The starting design was an antibody Fv set against a DUF3253 domain-containing protein from Hyphomicrobiales, possibly a single domain of it. Every structure and outcome here reflects a prediction model's view of the interface, not a laboratory measurement.

Target: MSENENDIEEVSDAPDPDLHQKIMQLARERGASKSLCPSEVARAIGGKDEKVWRQHMKPIRAQAVAMALAGEIEIRRKGKPVDPQDFKGVYRITLPSSNS

Starting design: VH: QVQLVQSGAEVKKPGSSVKVSCKASGGNFIKYVLGWVRQAPGQGLEWVGSVFLYFGVANYARKFQGRVTITADKSSNIAYMELTSLRFEDTAVYYCARIRFKLKLGDDTTVDLFIDVWGQGTTVTVSS VL: QSALTQPPSASGSPGQSVTISCTGTYNDGEKIKGVSWYQQHAGKVPKLMIFENNKRPSGVPDRFSGSKSGNTASLTVSGLQAEDEADYYCSSYAYKLREHVFGGGTKLTVL

The predicted pose of the binder on its target:
Amino acid sequence: MSENENDIEEVSDAPDPDLHQKIMQLARERGASKSLCPSEVARAIGGKDEKVWRQHMKPIRAQAVAMALAGEIEIRRKGKPVDPQDFKGVYRITLPSSNS
Amino acid sequence: QVQLVQSGAEVKKPGSSVKVSCKASGGNFIKYVLGWVRQAPGQGLEWVGSVFLYFGVANYARKFQGRVTITADKSSNIAYMELTSLRFEDTAVYYCARIRFKLKLGDDTTVDLFIDVWGQGTTVTVSS
Amino acid sequence: QSALTQPPSASGSPGQSVTISCTGTYNDGEKIKGVSWYQQHAGKVPKLMIFENNKRPSGVPDRFSGSKSGNTASLTVSGLQAEDEADYYCSSYAYKLREHVFGGGTKLTVL
């Protein structure tokens, strides 16, 4: 049971409905013309203590990727949509745009 | 061990509708992403659509948009694909399938999507 | 228009190696991402052989290998055996379309 390369990870193993709801709430409050930083989501869950909210950053990224694949949000870098299957660096979250 | 068991063969007339079921056992059904793939006689595999059960969101291939509805009953662990306004070219074997995600969350983010479990297939024949 | 192009057929003799190609032609310069390969014997359901371009699920013989270079993925079957005679499909997810795309399939014949 130690062969990590043959183990399949499911995105839905991030089973926190509060995280999904929080991302959608904050993205909707930000509106279609603005973007949401993942650290804003982390602080909304974990408060001001960096050791606490920083622990949420990977779960948020996993959740955001799943939500983008489903079409609920978009992941953006430098103001442009990116493929959630493969991106690097700092990202932001937006509601989906109508230009497809 | 996850298994997907589908409803039996259907014979339908053009213009009618068909609803194929897919019962899942094993695993945690709400975490599934279930897809539907069809194969006409002597032809290749063709994507129909999917449902992300965790989010309750369905996506449909453009070819089927407006004619297909994919749903699920979480209490019975059954997903459904309904195809309306049937044509002769809709004659095919319809597979349900579980889509998996493999995430790598390092400095870069990568996700691989693939089908790891297939249902046995449901033959739909559209004939006058 | 997004497509994965495979040769319609391939063949080899027992013990030889055969490579099946899968080339992506995605609109807007979109690259193919993680490629999976499926084996389908006549009258049977498809079976996952390769995921993430080159990973084998448990139970798949190591004579099946995968690779990807640019927009072309390859499935190589070495030490060809009679039971390898089947149809082989590549697949990748096209995010802009929200669709899984399948290649047209390659019928592998063992001579």

Numbering is sequential along each chain. Binder residues carry VH or VL, and unprefixed residues are the target's.

CDR-H2 lay against the helical residues H20, A66, M67 and A70. CDR-H3 reached from the strand at E10 and V11, across R61 and A62, to the loop running from Q85 to K88. VL met L69 and the stretch from D83 to D86. Each mutant was built on the best design so far, called the template.

## Mutant 1: VH G106Q

The backbone of VH G106 hydrogen-bonded to R61. Introducing VH G106Q decreased the predicted affinity. The glutamine bonded to D7 instead, and VH L105 also lost its bond to R61. Glycine may have allowed a loop shape that glutamine strained.

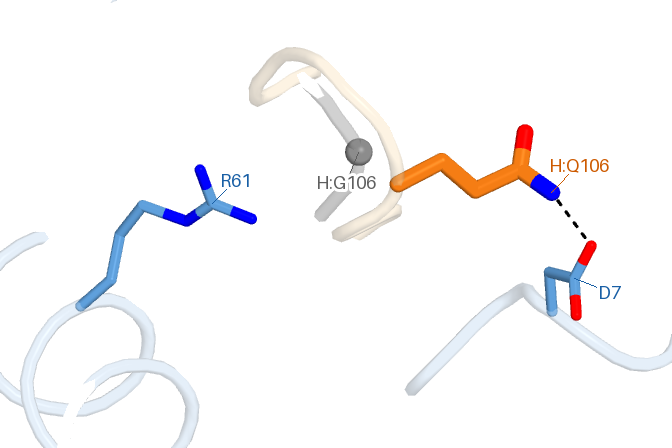
VH G106Q near target D7 and R61, with the old side chain gray, the new one orange and target residues blue. The close-ups each come from a single predicted structure, whose polar contacts are dashed; the text counts only contacts that most of the models share.

## Mutant 2: VH L105V

VH L105 packed against R61 and A62, with backbone hydrogen bonds to K58 and R61. The VH L105V variant was predicted to bind worse than the template. Valine touched K58 and R61 but lost A62 and both bonds, perhaps because its short, branched side chain seated the loop differently.

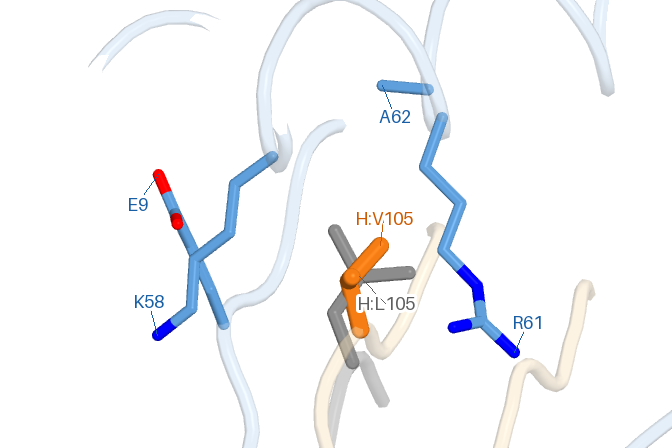
VH L105V near target E9, K58, R61 and A62.

## Mutant 3: VH L113F and VL Y95H

VH L113 rested on L69 and Q85, and VL Y95 on L69, D83 and P84. Scoring placed the double mutant below the template. The phenylalanine kept only L69, while the histidine gave up L69 and hydrogen-bonded to D83. The salt bridge from VH R100 to E10 also disappeared. Either mutation could have been responsible.

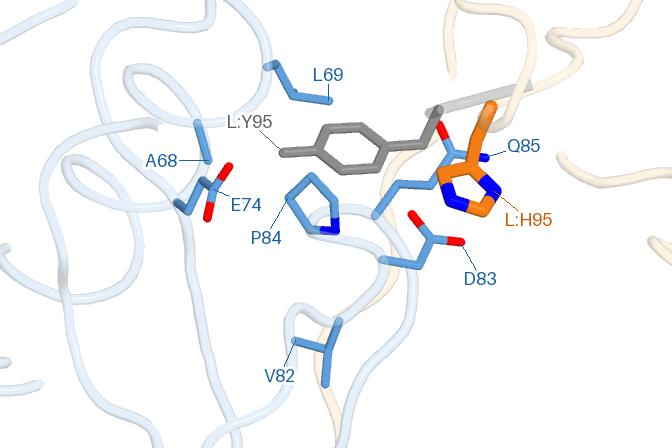
VL Y95H near target L69, D83 and P84.

## Mutant 4: VH L103Y and VH T109M

VH L103 touched V11 and A62. VH T109 hydrogen-bonded to R61 and paired backbones with F87. Introducing both mutations lowered the computed affinity. Tyrosine bonded to the A62 backbone and reached V65, but methionine merely leaned on R61. Losing threonine's bonds plausibly cost something, though its mutation was not tested alone.

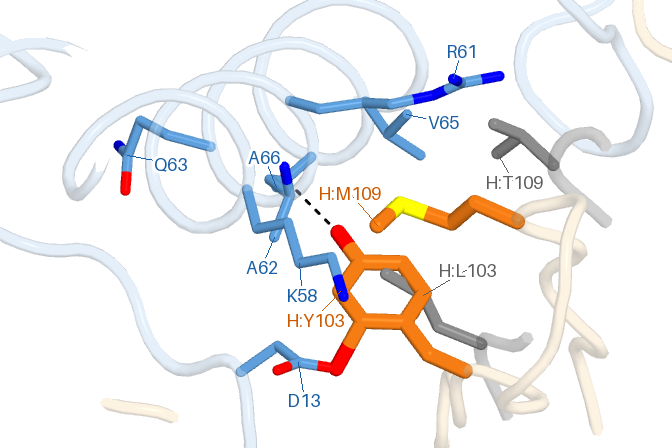
VH L103Y and VH T109M near target R61, A62 and V65.

## Mutant 5: VH G106Q and VL Y93I

VH G106 bonded to R61, while VL Y93 lay on L69 and Q85 and bonded to Q85 through its backbone. This variant was modelled as a far worse binder than the template. No reliable pose emerged, so its contacts could not be read. Since VH G106Q alone had cost less, VL Y93I probably added to the damage.

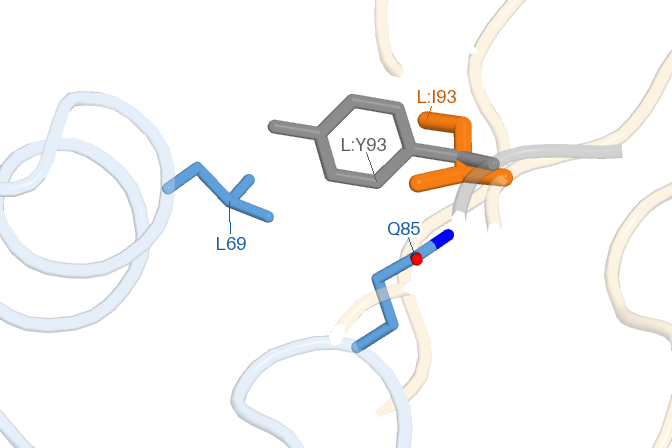
VL Y93I near target L69 and Q85.

## Mutant 6: VH K31R and VH F55N

VH K31 touched S12, and VH F55 covered H20, A66, M67, A70 and E72. The prediction put this pair below the template. Arginine shifted to A14, and asparagine only grazed H20 and E72. Stripping a ring from that largely nonpolar patch seemed the likelier cause.

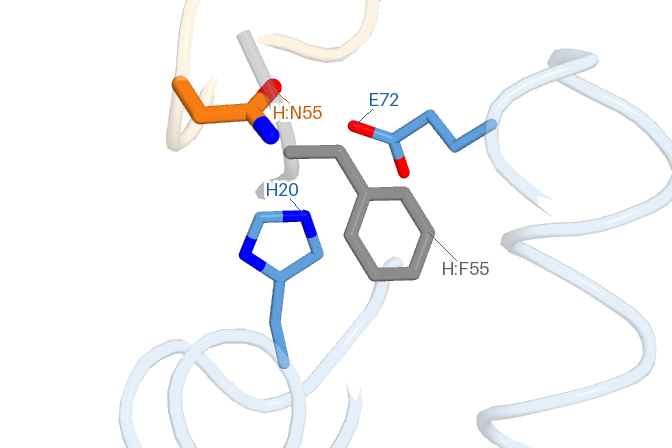
VH F55N near target H20 and E72, with the old binder overlaid on the new pose.

## Mutant 7: VL K33P and VL Y95L

VL K33 lay along D83, Q85 and D86, and VL Y95 met L69, D83 and P84. Introducing the pair sharply reduced the expected affinity. Proline hardly reached Q85, leucine lost L69, and VL Y93 lost its bond to Q85. Removing a positive charge beside two aspartates may have hurt, as may stiffening the loop or losing the ring.

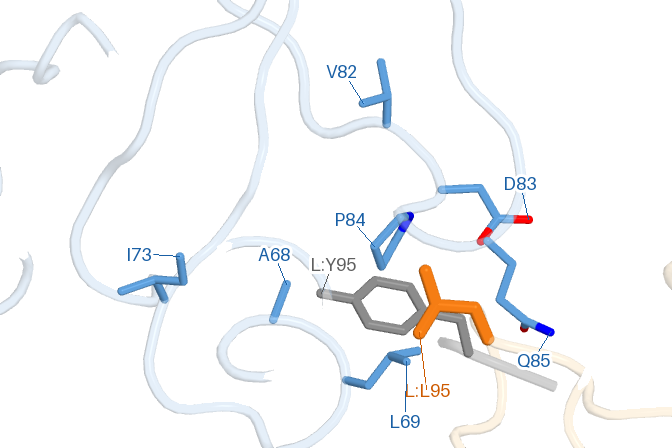
VL Y95L near target L69, D83 and P84.

## Mutant 8: VH L105W and VH T110D

VH L105 held K58, R61 and A62, whereas VH T110 only brushed Q85 and D86. This variant was a weaker predicted binder than the template. Tryptophan lay on K58, P59 and A62 without leucine's backbone bonds, and aspartate just grazed Q85. Either the added bulk or a negative charge near D86 could explain the decline.

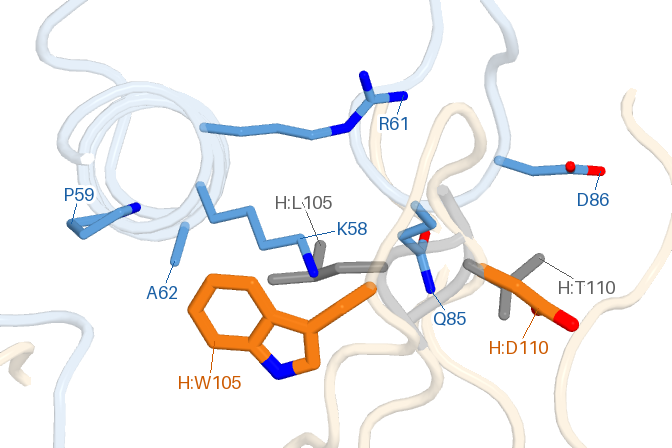
VH L105W and VH T110D near target K58, P59, A62, Q85 and D86.

## Mutant 9: VH K102V and VH L103I

VH K102 scarcely reached D7 and E9, and VH L103 packed against V11 and A62. Scoring placed this mutant above the template, so both mutations were carried forward.

Valine rested on E10, and isoleucine on A62 and V65. New backbone hydrogen bonds joined VH I103 to V11 and VH L105 to E9, although the salt bridge from VH R100 to E10 was lost. Beta-branched residues favor extended backbones, so they may have helped CDR-H3 pair with the target's strand. Their separate contributions remained unknown.

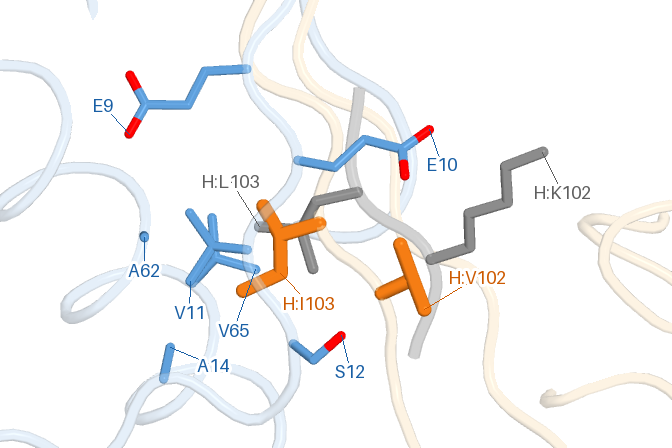
VH K102V and VH L103I near target E9, E10, V11, A62 and V65.

## Mutant 10: VH F52N and VH D108N

VH F52 sat on L69 and A70, and VH D108 on K88. Introducing these mutations decreased the modelled affinity. VH N108 kept K88 and added a hydrogen bond to D86, but VH N52 made no lasting contact. The missing nonpolar packing was the more plausible cause.

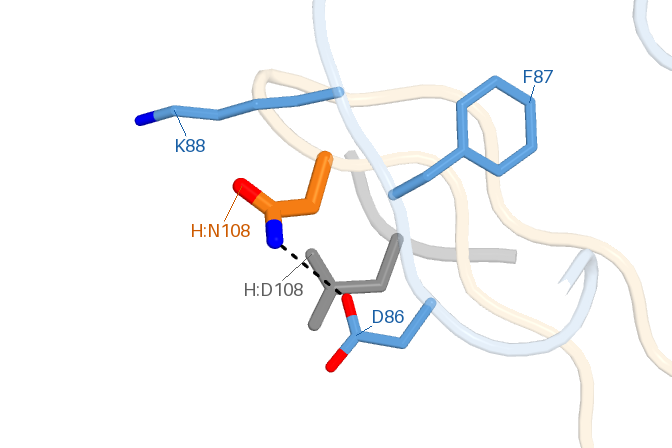
VH D108N near target D86, F87 and K88.

## Mutant 11: VL H100L

VL H100 had no stable contact with the target. The VL H100L variant was predicted to bind less well than the template. Leucine made no stable contact either, yet CDR-H3 lost its backbone pairing with E9 and V11. The effect was presumably indirect, by a route the contacts did not reveal.

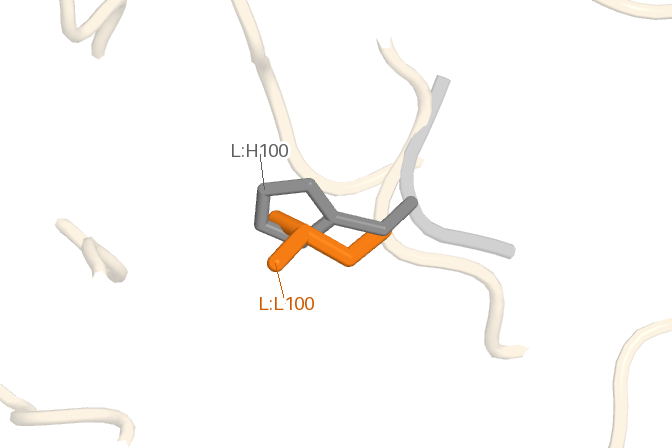
VL H100L, with no target residue close enough to draw.

## Mutant 12: VH I103F and VH L105W

VH I103 and VH L105 paired backbones with V11 and E9 and both packed against A62, the leucine also meeting K58 and R61. The prediction placed this mutant far below the template. Phenylalanine paired with E10 instead, and tryptophan kept only A62. Together, the large rings may have pushed the strands out of register.

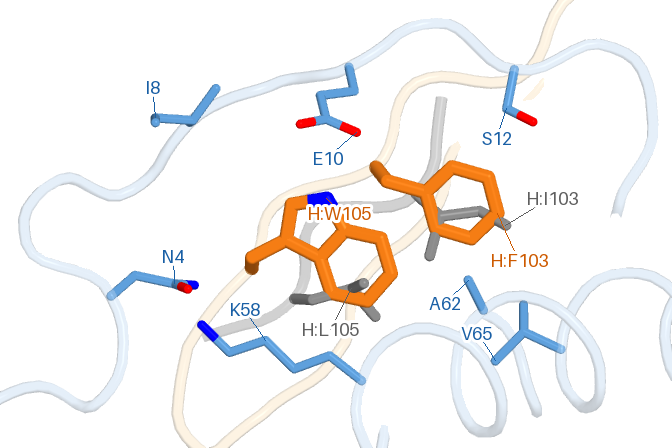
VH I103F and VH L105W near target E10, S12, A62 and V65.

## Mutant 13: VH Y54P and VH G106Y

VH Y54 covered P15, P17 and H20, and VH G106 bonded to R61. Introducing both mutations greatly decreased the predicted affinity. Proline reached only A14 and P15. VH Y106 kept the R61 bond, but VH L105 came unpaired from E9. Lost aromatic packing and a strained CDR-H3 were both possible causes.

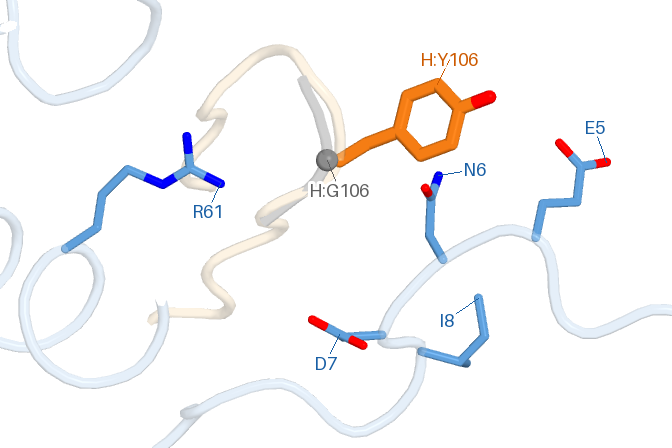
VH G106Y near target D7, I8 and R61.

## Mutant 14: VH I99L and VH T110I

VH I99 made no consistent target contact, and VH T110 skimmed Q85 and D86. This variant was computed to be a poorer binder than the template. Contacts at both positions stayed the same, but VL K33 lost its salt bridge to D83, hinting at an indirect shift.

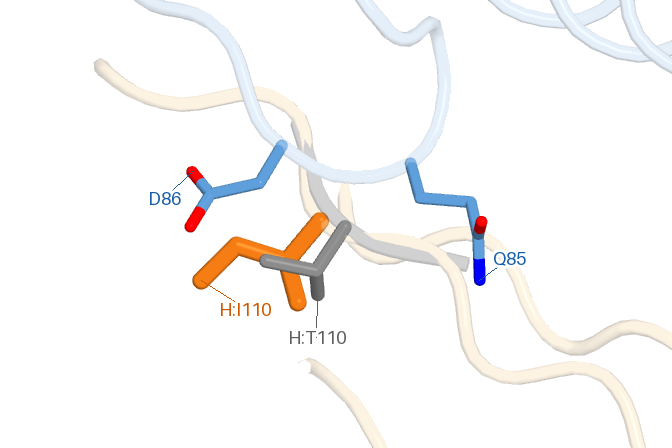
VH T110I near target Q85 and D86.

## Mutant 15: VL R98Q

VL R98 lightly touched L69 and G71. Scoring placed VL R98Q about level with the template, which was retained. Glutamine stayed equally peripheral, suggesting that the charge mattered little. CDR-H3 lost its backbone pairing with E9 and V11 while VH R100 gained contacts with E9 and E10, so that pairing alone did not decide outcomes.

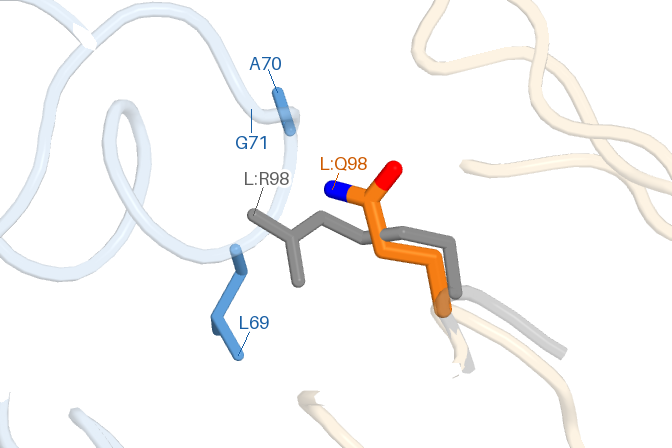
VL R98Q near target L69, A70 and G71.

## Mutant 16: VH F52Y and VH L105E

VH F52 packed against L69 and A70, and VH L105 against E9, K58, R61 and A62. Introducing the pair cut the expected affinity severely. Tyrosine preserved the ring's contacts, but glutamate held none. Despite the basic K58 and R61, this site probably preferred a nonpolar side chain, and E9 may have repelled the new charge.

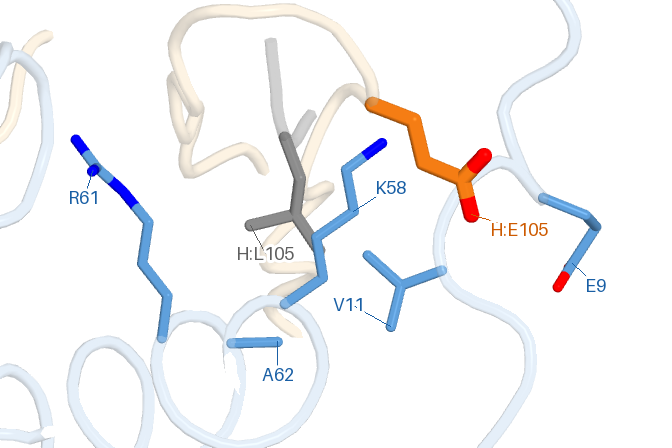
VH L105E near target E9, V11, K58, R61 and A62.

## Mutant 17: VH F55Y

VH F55 lay across H20, A66, M67, A70 and E72. The VH F55Y variant was predicted to bind better than the template and replaced it. Tyrosine kept all of that packing except A66 and hydrogen-bonded to Q63, while VH Y54 gained a bond to H20. The hydroxyl probably supplied a polar contact while the ring still covered the patch.

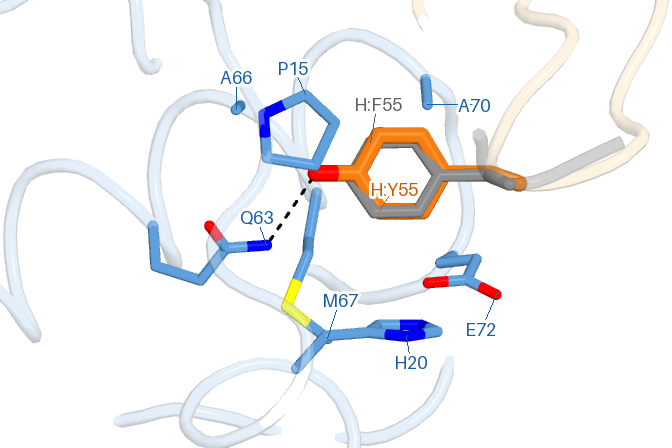
VH F55Y near target H20, Q63, M67, A70 and E72.

## Mutant 18: VH D108T

VH D108 rested against K88. The prediction put VH D108T roughly level with the template, so it was not kept. Threonine only brushed D86, F87 and K88, which suggested that aspartate's contact had contributed little.

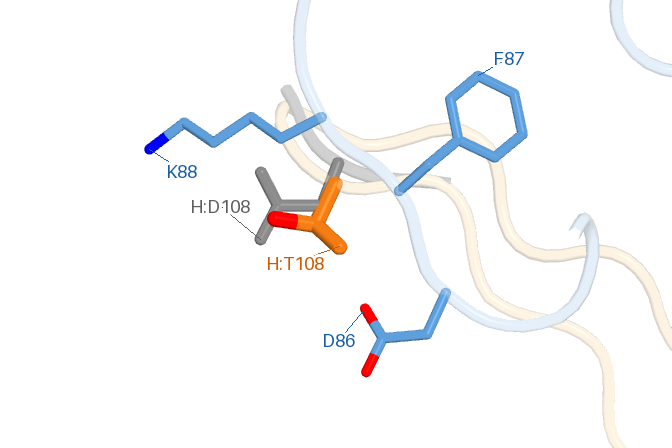
VH D108T near target D86, F87 and K88.

## The best design and its lessons

The best design carried VH F55Y, VH K102V and VH L103I. It was predicted to bind far better than the starting design, with a confidently modelled interface.

Final design: VH: QVQLVQSGAEVKKPGSSVKVSCKASGGNFIKYVLGWVRQAPGQGLEWVGSVFLYYGVANYARKFQGRVTITADKSSNIAYMELTSLRFEDTAVYYCARIRFVIKLGDDTTVDLFIDVWGQGTTVTVSS VL: QSALTQPPSASGSPGQSVTISCTGTYNDGEKIKGVSWYQQHAGKVPKLMIFENNKRPSGVPDRFSGSKSGNTASLTVSGLQAEDEADYYCSSYAYKLREHVFGGGTKLTVL

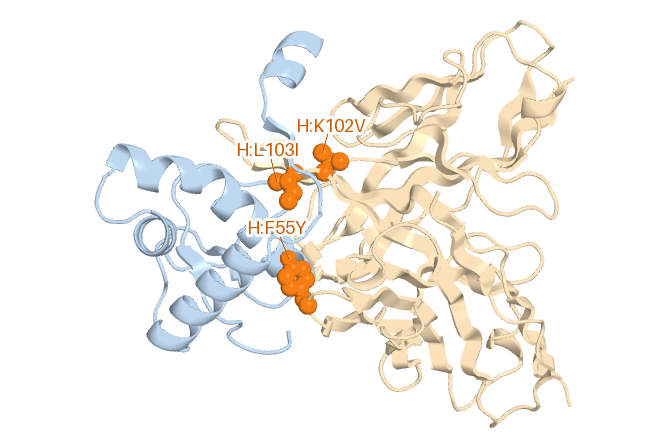
The final complex, with the target pale blue, the binder pale orange and side chains changed from the start as orange spheres.

The predictions favored aromatic CDR-H2 residues on the helical surface: VH F52 on L69 and A70, VH Y54 on P15, P17 and H20, and VH Y55 reaching Q63. In CDR-H3 they favored medium aliphatic side chains, with VH V102, VH I103 and VH L105 lying along the strand from E9 to V11, followed by the flexible VH G106. Across the target's D83 to F87 loop, the best design kept the hydrogen bonds of VH T109 and VH V111, the positive charge of VL K33 and the rings of VL Y93 and VL Y95.

The predictions disfavored shortening VH L105 or replacing VH G106 with glutamine. Mutants with rings at VH 103 or VH 105, an acid at VH 105, small polar residues in place of the CDR-H2 rings, or proline at VH 54 or VL 33 also fared worse, though each carried a second mutation. VH 108 and VL 98 tolerated a neutral polar replacement, but VL H100L showed that even a position without target contacts could be costly to change.